# Mutational analysis of a minibinder against 3-dehydroquinate dehydratase

The starting design is an 85-residue minibinder that lays a strand and a helix against 3-dehydroquinate dehydratase from *Candidatus* Hakubella thermalkaliphila. All structures and outcomes here are computed, and none has been confirmed by experiment.

Target sequence: MKLELFQSNHEGEIIDRIHQAIGQTDILIINPGALTHYSYSLRDALAAADMVKIEVHISNIYAREEWRRTSVISPVVDGVISGCGSYGYELSLLAGLDLHQRRRSPSA

Starting design: GPRPGETPEERRERRERFLRENASLLVLFYPRYARGESAQRIALRLAVLLVELGFDVDLPLTEEEKEIFKAVMEEYRREFYPEFQ

The binder's strand, Ser24 to Tyr30, runs between two target strands and forms backbone hydrogen bonds with both. Its second helix sets Ile42, Leu46, Leu49 and Leu50 against the target helix bearing Tyr89, Glu90, Leu93 and Leu94. Each mutant derives from, and is compared with, the best design so far, called the reference. Residues belong to the binder unless assigned to the target.

## Valine 27 to isoleucine, leucine 50 to tyrosine

The modelled interaction gets weaker. Ile27 keeps its strand pairing but shifts from target Ile29 to target Leu5, while Tyr50 finds no new partners. Asp58 loses its backbone bonds to the target, suggesting that added bulk disturbs the fit.

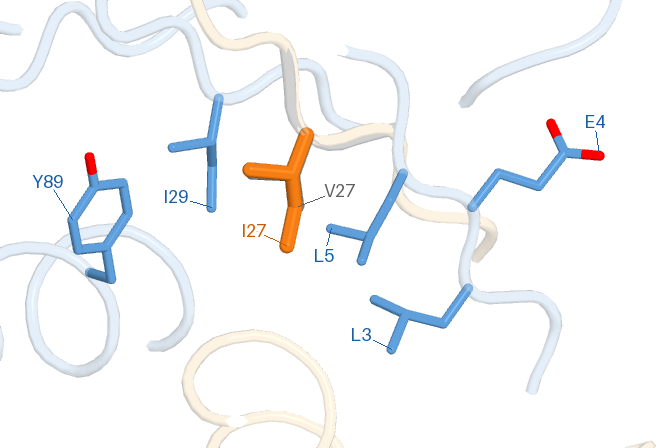
Valine 27 to isoleucine near target Leu5 and Ile29, with the old side chain gray, the new orange and target residues blue. Each close-up shows one of several predicted models, with close polar atoms joined by dashes; the text counts only contacts that most of the models share.

## Serine 24 to arginine, aspartate 58 to arginine

This mutant is a better predicted binder and becomes the reference. At the strand's start, Arg24 adds a salt bridge to target Asp26 and hydrogen bonds to the backbone of target Gly23 and Gln24. Arg58 retains its loop's backbone bonds, and the first helix gains contacts. Neither mutation can be credited alone.

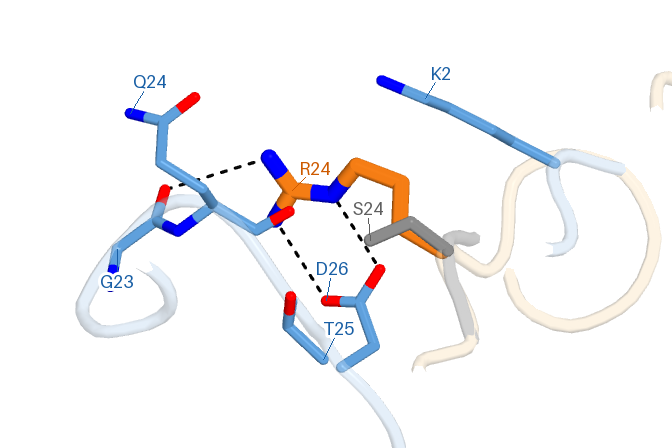
Serine 24 to arginine near target Gln24 and Asp26.

## Leucine 28 to isoleucine, alanine 34 to arginine, glutamine 40 to methionine

The modelled interaction gets stronger, and all three mutations are carried forward. Ile28 exchanges target Phe6, Arg17 and Ile18 for target Ile14, and its β-branched shape may suit the strand. Arg34 and Met40 make little or no target contact, though indirect contributions remain possible.

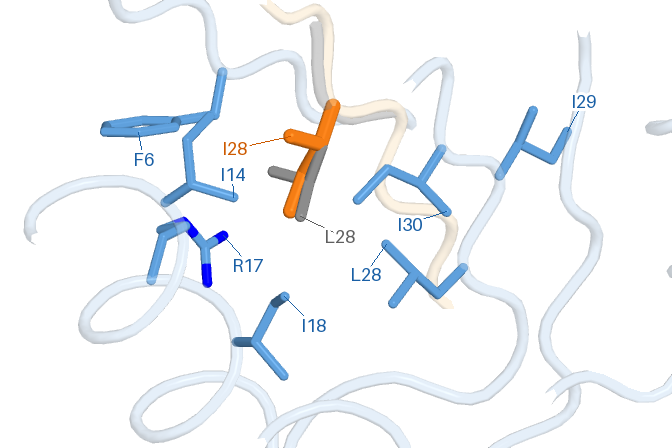
Leucine 28 to isoleucine near target Ile14, Leu28 and Ile30.

## Arginine 24 to tyrosine, leucine 49 to methionine

A poorer predicted binder results. Tyr24 turns from target Gln24 toward target Lys2, Glu4 and Arg17, while Met49 keeps leucine's partners. These contacts do not clearly explain the decline.

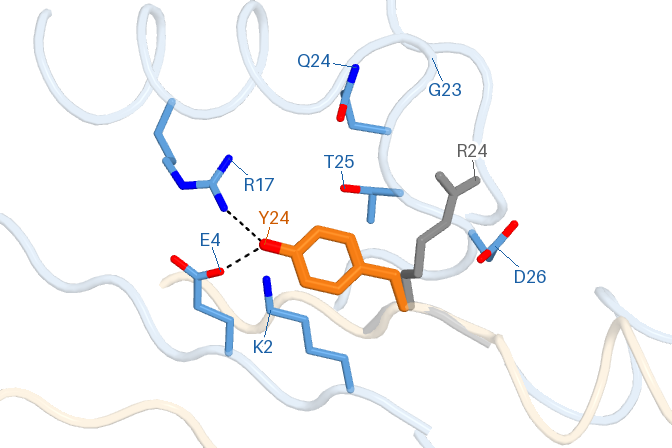
Arginine 24 to tyrosine near target Glu4, Arg17 and Asp26.

## Isoleucine 42 to tyrosine, leucine 49 to lysine, leucine 61 to tryptophan

Here the modelled interaction gets much weaker. Tyr42 broadens its contacts and Trp61 stays peripheral, but Lys49 abandons target Leu93 and Leu94. A charged side chain probably suits this hydrophobic patch poorly, despite nearby target Glu90.

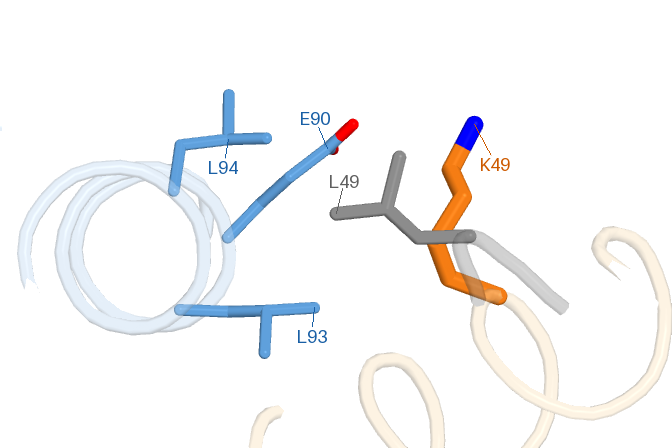
Leucine 49 to lysine near target Glu90, Leu93 and Leu94.

## Leucine 25 to tyrosine, phenylalanine 29 to histidine, tyrosine 30 to leucine

This is a far poorer predicted binder. Tyr25 loses leucine's hydrophobic contacts, including target Leu3 and Ile27; His29 leaves target Leu5 and Tyr89; and Leu30 only grazes the surface. Each also loses backbone bonding, suggesting that the strand is partly unseated.

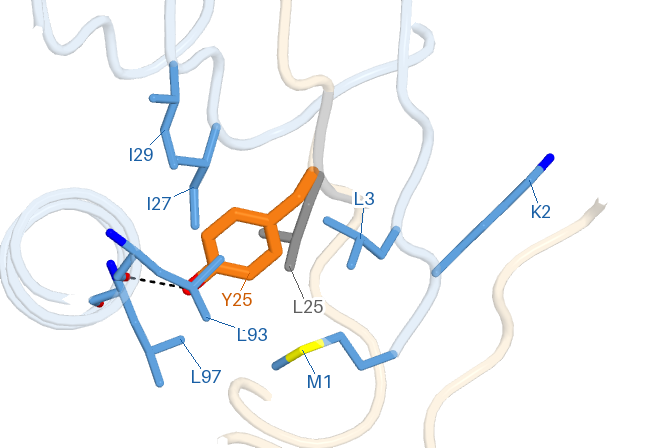
Leucine 25 to tyrosine near target Leu3, Ile27 and Leu93.

## Tyrosine 30 to isoleucine, arginine 32 to glutamine, methionine 40 to glycine

The modelled interaction weakens. Ile30 keeps most of tyrosine's contacts, but Gln32, in the following loop, loses backbone bonds to target Ser8 and Asn9. Gly40 has no stable target contact and may destabilize its helix.

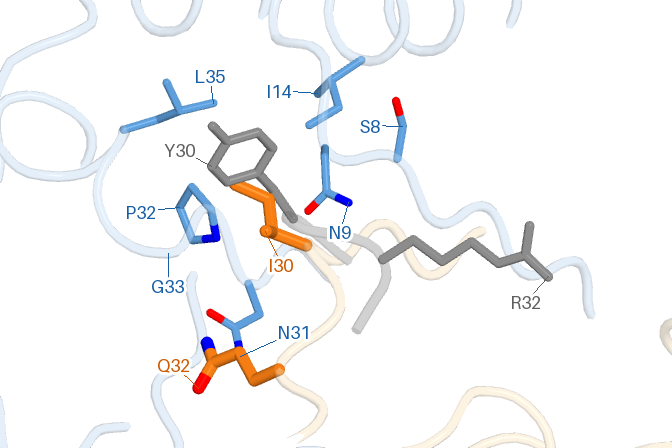
Tyrosine 30 to isoleucine and arginine 32 to glutamine near target Ser8, Asn9 and Ile14.

## Tyrosine 30 to isoleucine, leucine 49 to glutamate, leucine 59 to glutamine

The mutant is a much poorer predicted binder, and its placement is too uncertain to assign contacts. Plausibly, Glu49 sacrifices hydrophobic packing and repels target Glu90, while polar Gln59 covers target Leu3 less well than leucine.

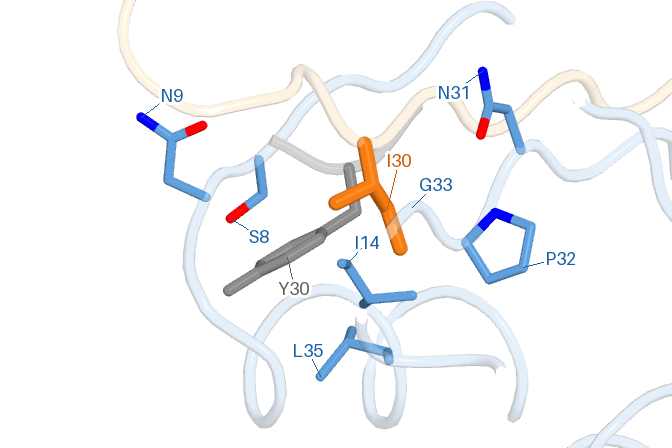
Tyrosine 30 to isoleucine, shown with target Ile14, Pro32 and Leu35.

## Isoleucine 28 to proline, methionine 40 to glutamate

These mutations greatly weaken the modelled interaction. Pro28 retains isoleucine's packing partners but, lacking an amide hydrogen, loses the backbone bond to target Ile29. Glu40 makes no lasting contact, so interrupted strand pairing is the likelier cause.

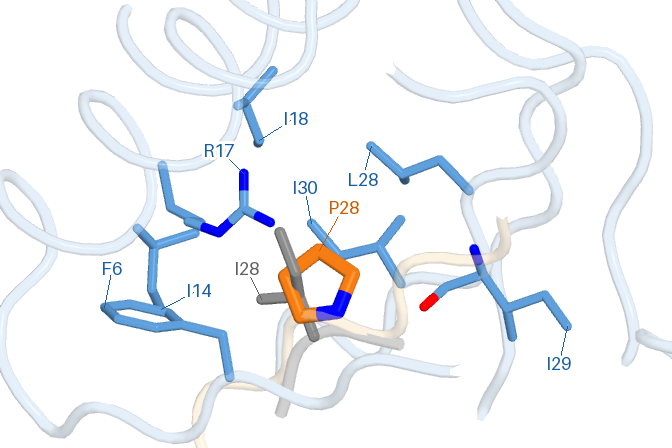
Isoleucine 28 to proline near target Ile29 and Ile30.

## Tyrosine 30 to proline, arginine 58 to aspartate

Predicted binding is essentially unchanged, and the reference stands. Pro30 gives up tyrosine's packing, but neighboring Pro31 takes over target Ile14 and Leu35, which may compensate. Asp58 preserves the backbone bonds to target Met1 and Leu3.

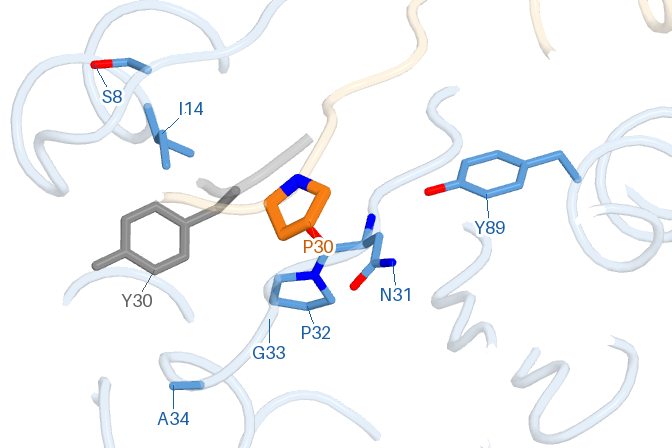
Tyrosine 30 to proline near target Ile14 and Asn31.

## Leucine 26 to tyrosine, arginine 32 to glutamine, proline 60 to tryptophan

The modelled interaction becomes far weaker. Tyr26 and Trp60 both touch more of the target than their predecessors, whereas Gln32 again loses the bonds to target Ser8 and Asn9. Crowding around the strand is possible, but the contacts leave the cause unresolved.

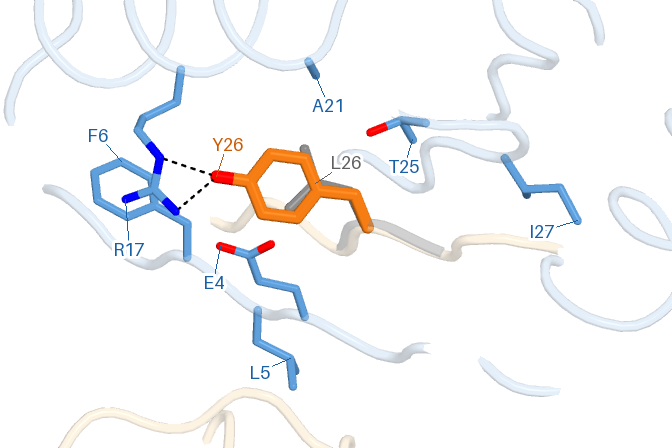
Leucine 26 to tyrosine near target Glu4, Phe6 and Arg17.

## Leucine 19 to phenylalanine, arginine 24 to lysine, isoleucine 42 to lysine

This combination gives a much poorer predicted binder. Phe19 adds target Leu97, and Lys24 keeps only its backbone bonds. Lys42 brings charge against target Ile58 and Tyr89, a plausible penalty where isoleucine offers nonpolar packing.

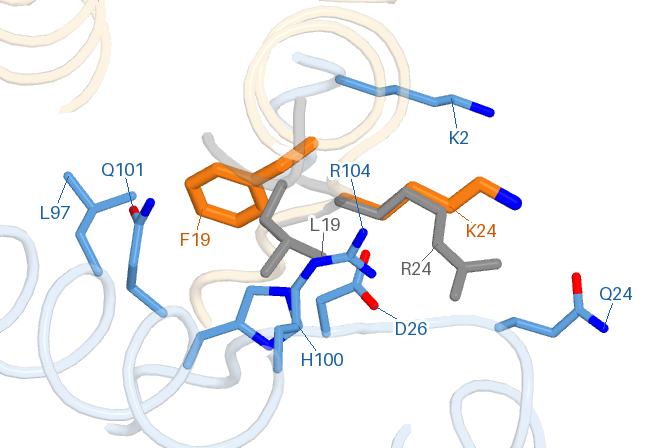
Arginine 24 to lysine and leucine 19 to phenylalanine near target Asp26, Leu97 and His100.

## Arginine 24 to threonine, tyrosine 30 to proline, arginine 32 to glutamate

The modelled interaction holds about level, leaving the reference in place. Thr24 trades the salt bridge for packing against target Lys2 and Glu4, Pro30 touches only target Asn31, and Glu32 disengages. The lost contacts appear dispensable in this combination.

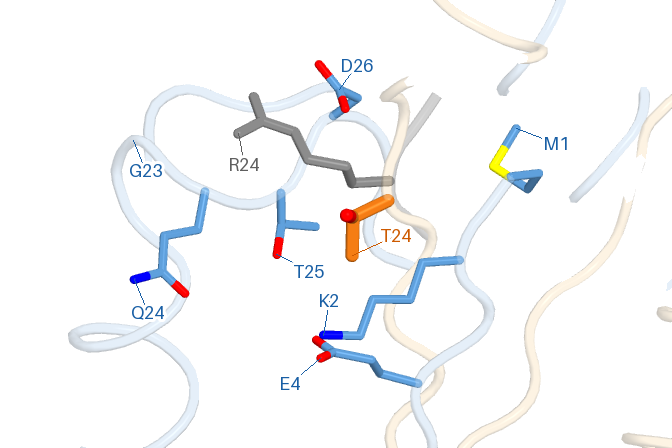
Arginine 24 to threonine near target Lys2, Glu4 and Asp26.

## Alanine 23 to proline, arginine 24 to proline, isoleucine 28 to leucine

The result is a poorer predicted binder. Pro23 gains packing but loses the backbone bond to target Lys2, and Pro24 loses part of its bonding to target Asp26. Leu28 resumes its original contacts. Both the prolines and the reversion may contribute.

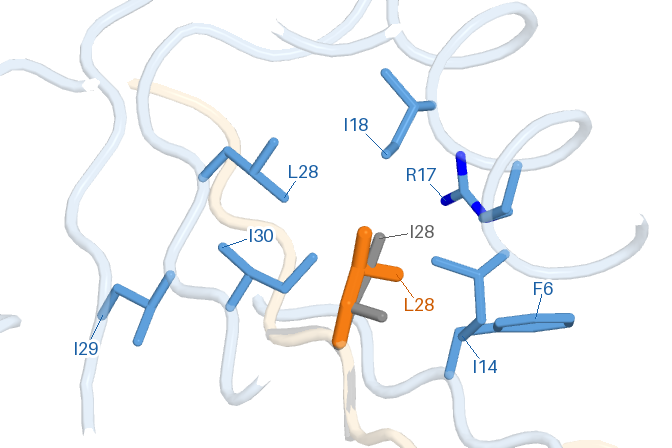
Isoleucine 28 to leucine near target Phe6, Arg17 and Ile18.

## Arginine 24 to glutamine, tyrosine 30 to proline, leucine 46 to isoleucine

Predicted binding stays about the same, and the reference is retained. Gln24 preserves strand pairing, and Pro31 again covers target Ile14 and Leu35 in tyrosine's place. Ile46 loses the target helix and keeps only target Leu3, without evident net cost.

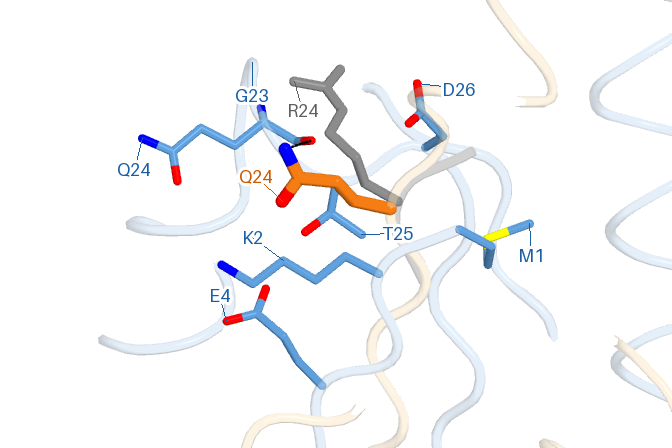
Arginine 24 to glutamine near target Lys2, Gln24 and Asp26.

## Leucine 26 to serine, tyrosine 30 to glutamine, leucine 50 to methionine

In this mutant the modelled interaction gets weaker. Ser26 hydrogen bonds to target Arg17 and Thr25 but leaves target Leu28, Gln30 keeps only backbone bonding, and Met50 adds target Leu3. The new contacts apparently fail to replace the lost nonpolar packing.

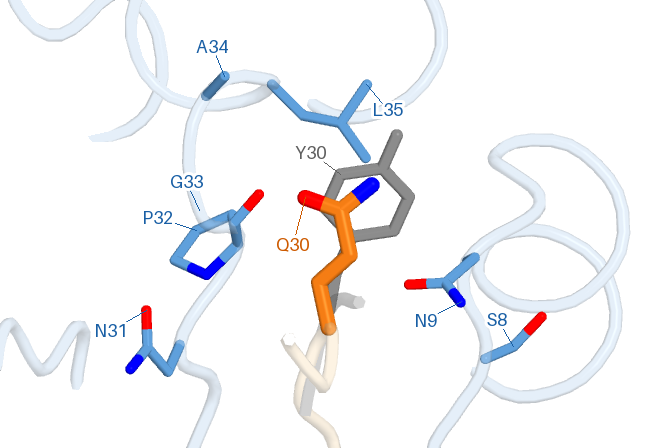
Tyrosine 30 to glutamine near target Asn31, Pro32 and Leu35.

## Leucine 19 to phenylalanine, alanine 23 to glycine, aspartate 56 to valine

The mutant is a better predicted binder and replaces the reference. On the first helix, Phe19 keeps target His100, leaves target Arg104 and gains target Met1, Asp26 and Leu97. Gly23 and Val56 retain their backbone bonds, while Arg24 loses its salt bridge. Glycine may help the ring settle, but no mutation's effect is isolated, and Phe19 also occurs in a much poorer mutant.

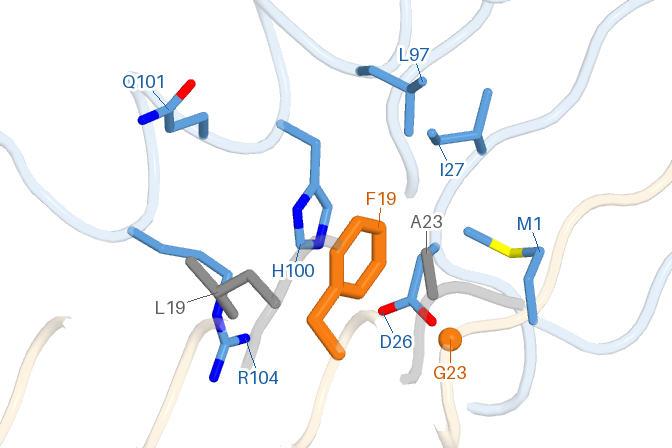
Leucine 19 to phenylalanine and alanine 23 to glycine near target Met1, Leu97 and His100.

## The accumulated mutations

This last reference is the best design overall and a far better predicted binder than the start. It carries Phe19, Gly23, Arg24, Ile28, Arg34, Met40, Val56 and Arg58, and its interface is confidently modelled.

Final design: GPRPGETPEERRERRERFFRENGRLLVIFYPRYRRGESAMRIALRLAVLLVELGFVVRLPLTEEEKEIFKAVMEEYRREFYPEFQ

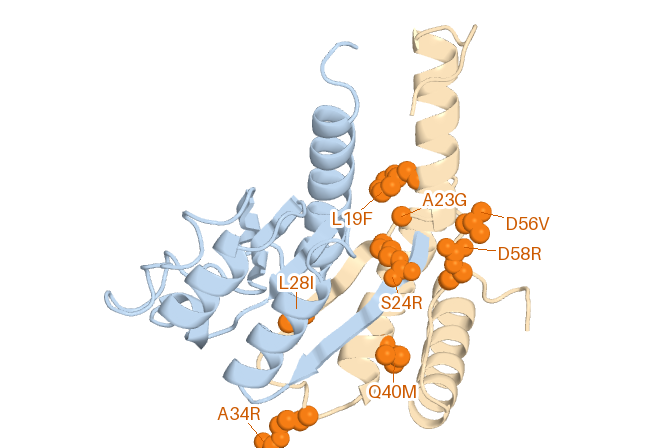
The final complex, with the target pale blue, the binder pale orange and side chains differing from the start as orange spheres.

## What the target wants from a binder

The predictions favor a strand paired along both edges, with nonpolar side chains from position 25 to 29: leucine, leucine, valine, isoleucine and phenylalanine. Its ends are more permissive. Mutants with threonine or glutamine at 24 and proline at 30 hold level, so neither the salt bridge nor the tyrosine appears essential.

Around the strand, they favor hydrophobic residues at 42, 46, 49 and 50 against the target helix, and Phe19, accompanied by Gly23 and Val56, against target Met1 and Leu97. They disfavor charge at 42 or 49, proline at 23 or 28, tyrosine at 25 or 26, and polar replacements in the strand's core. Because every mutant combines mutations, these preferences for individual positions remain inferences.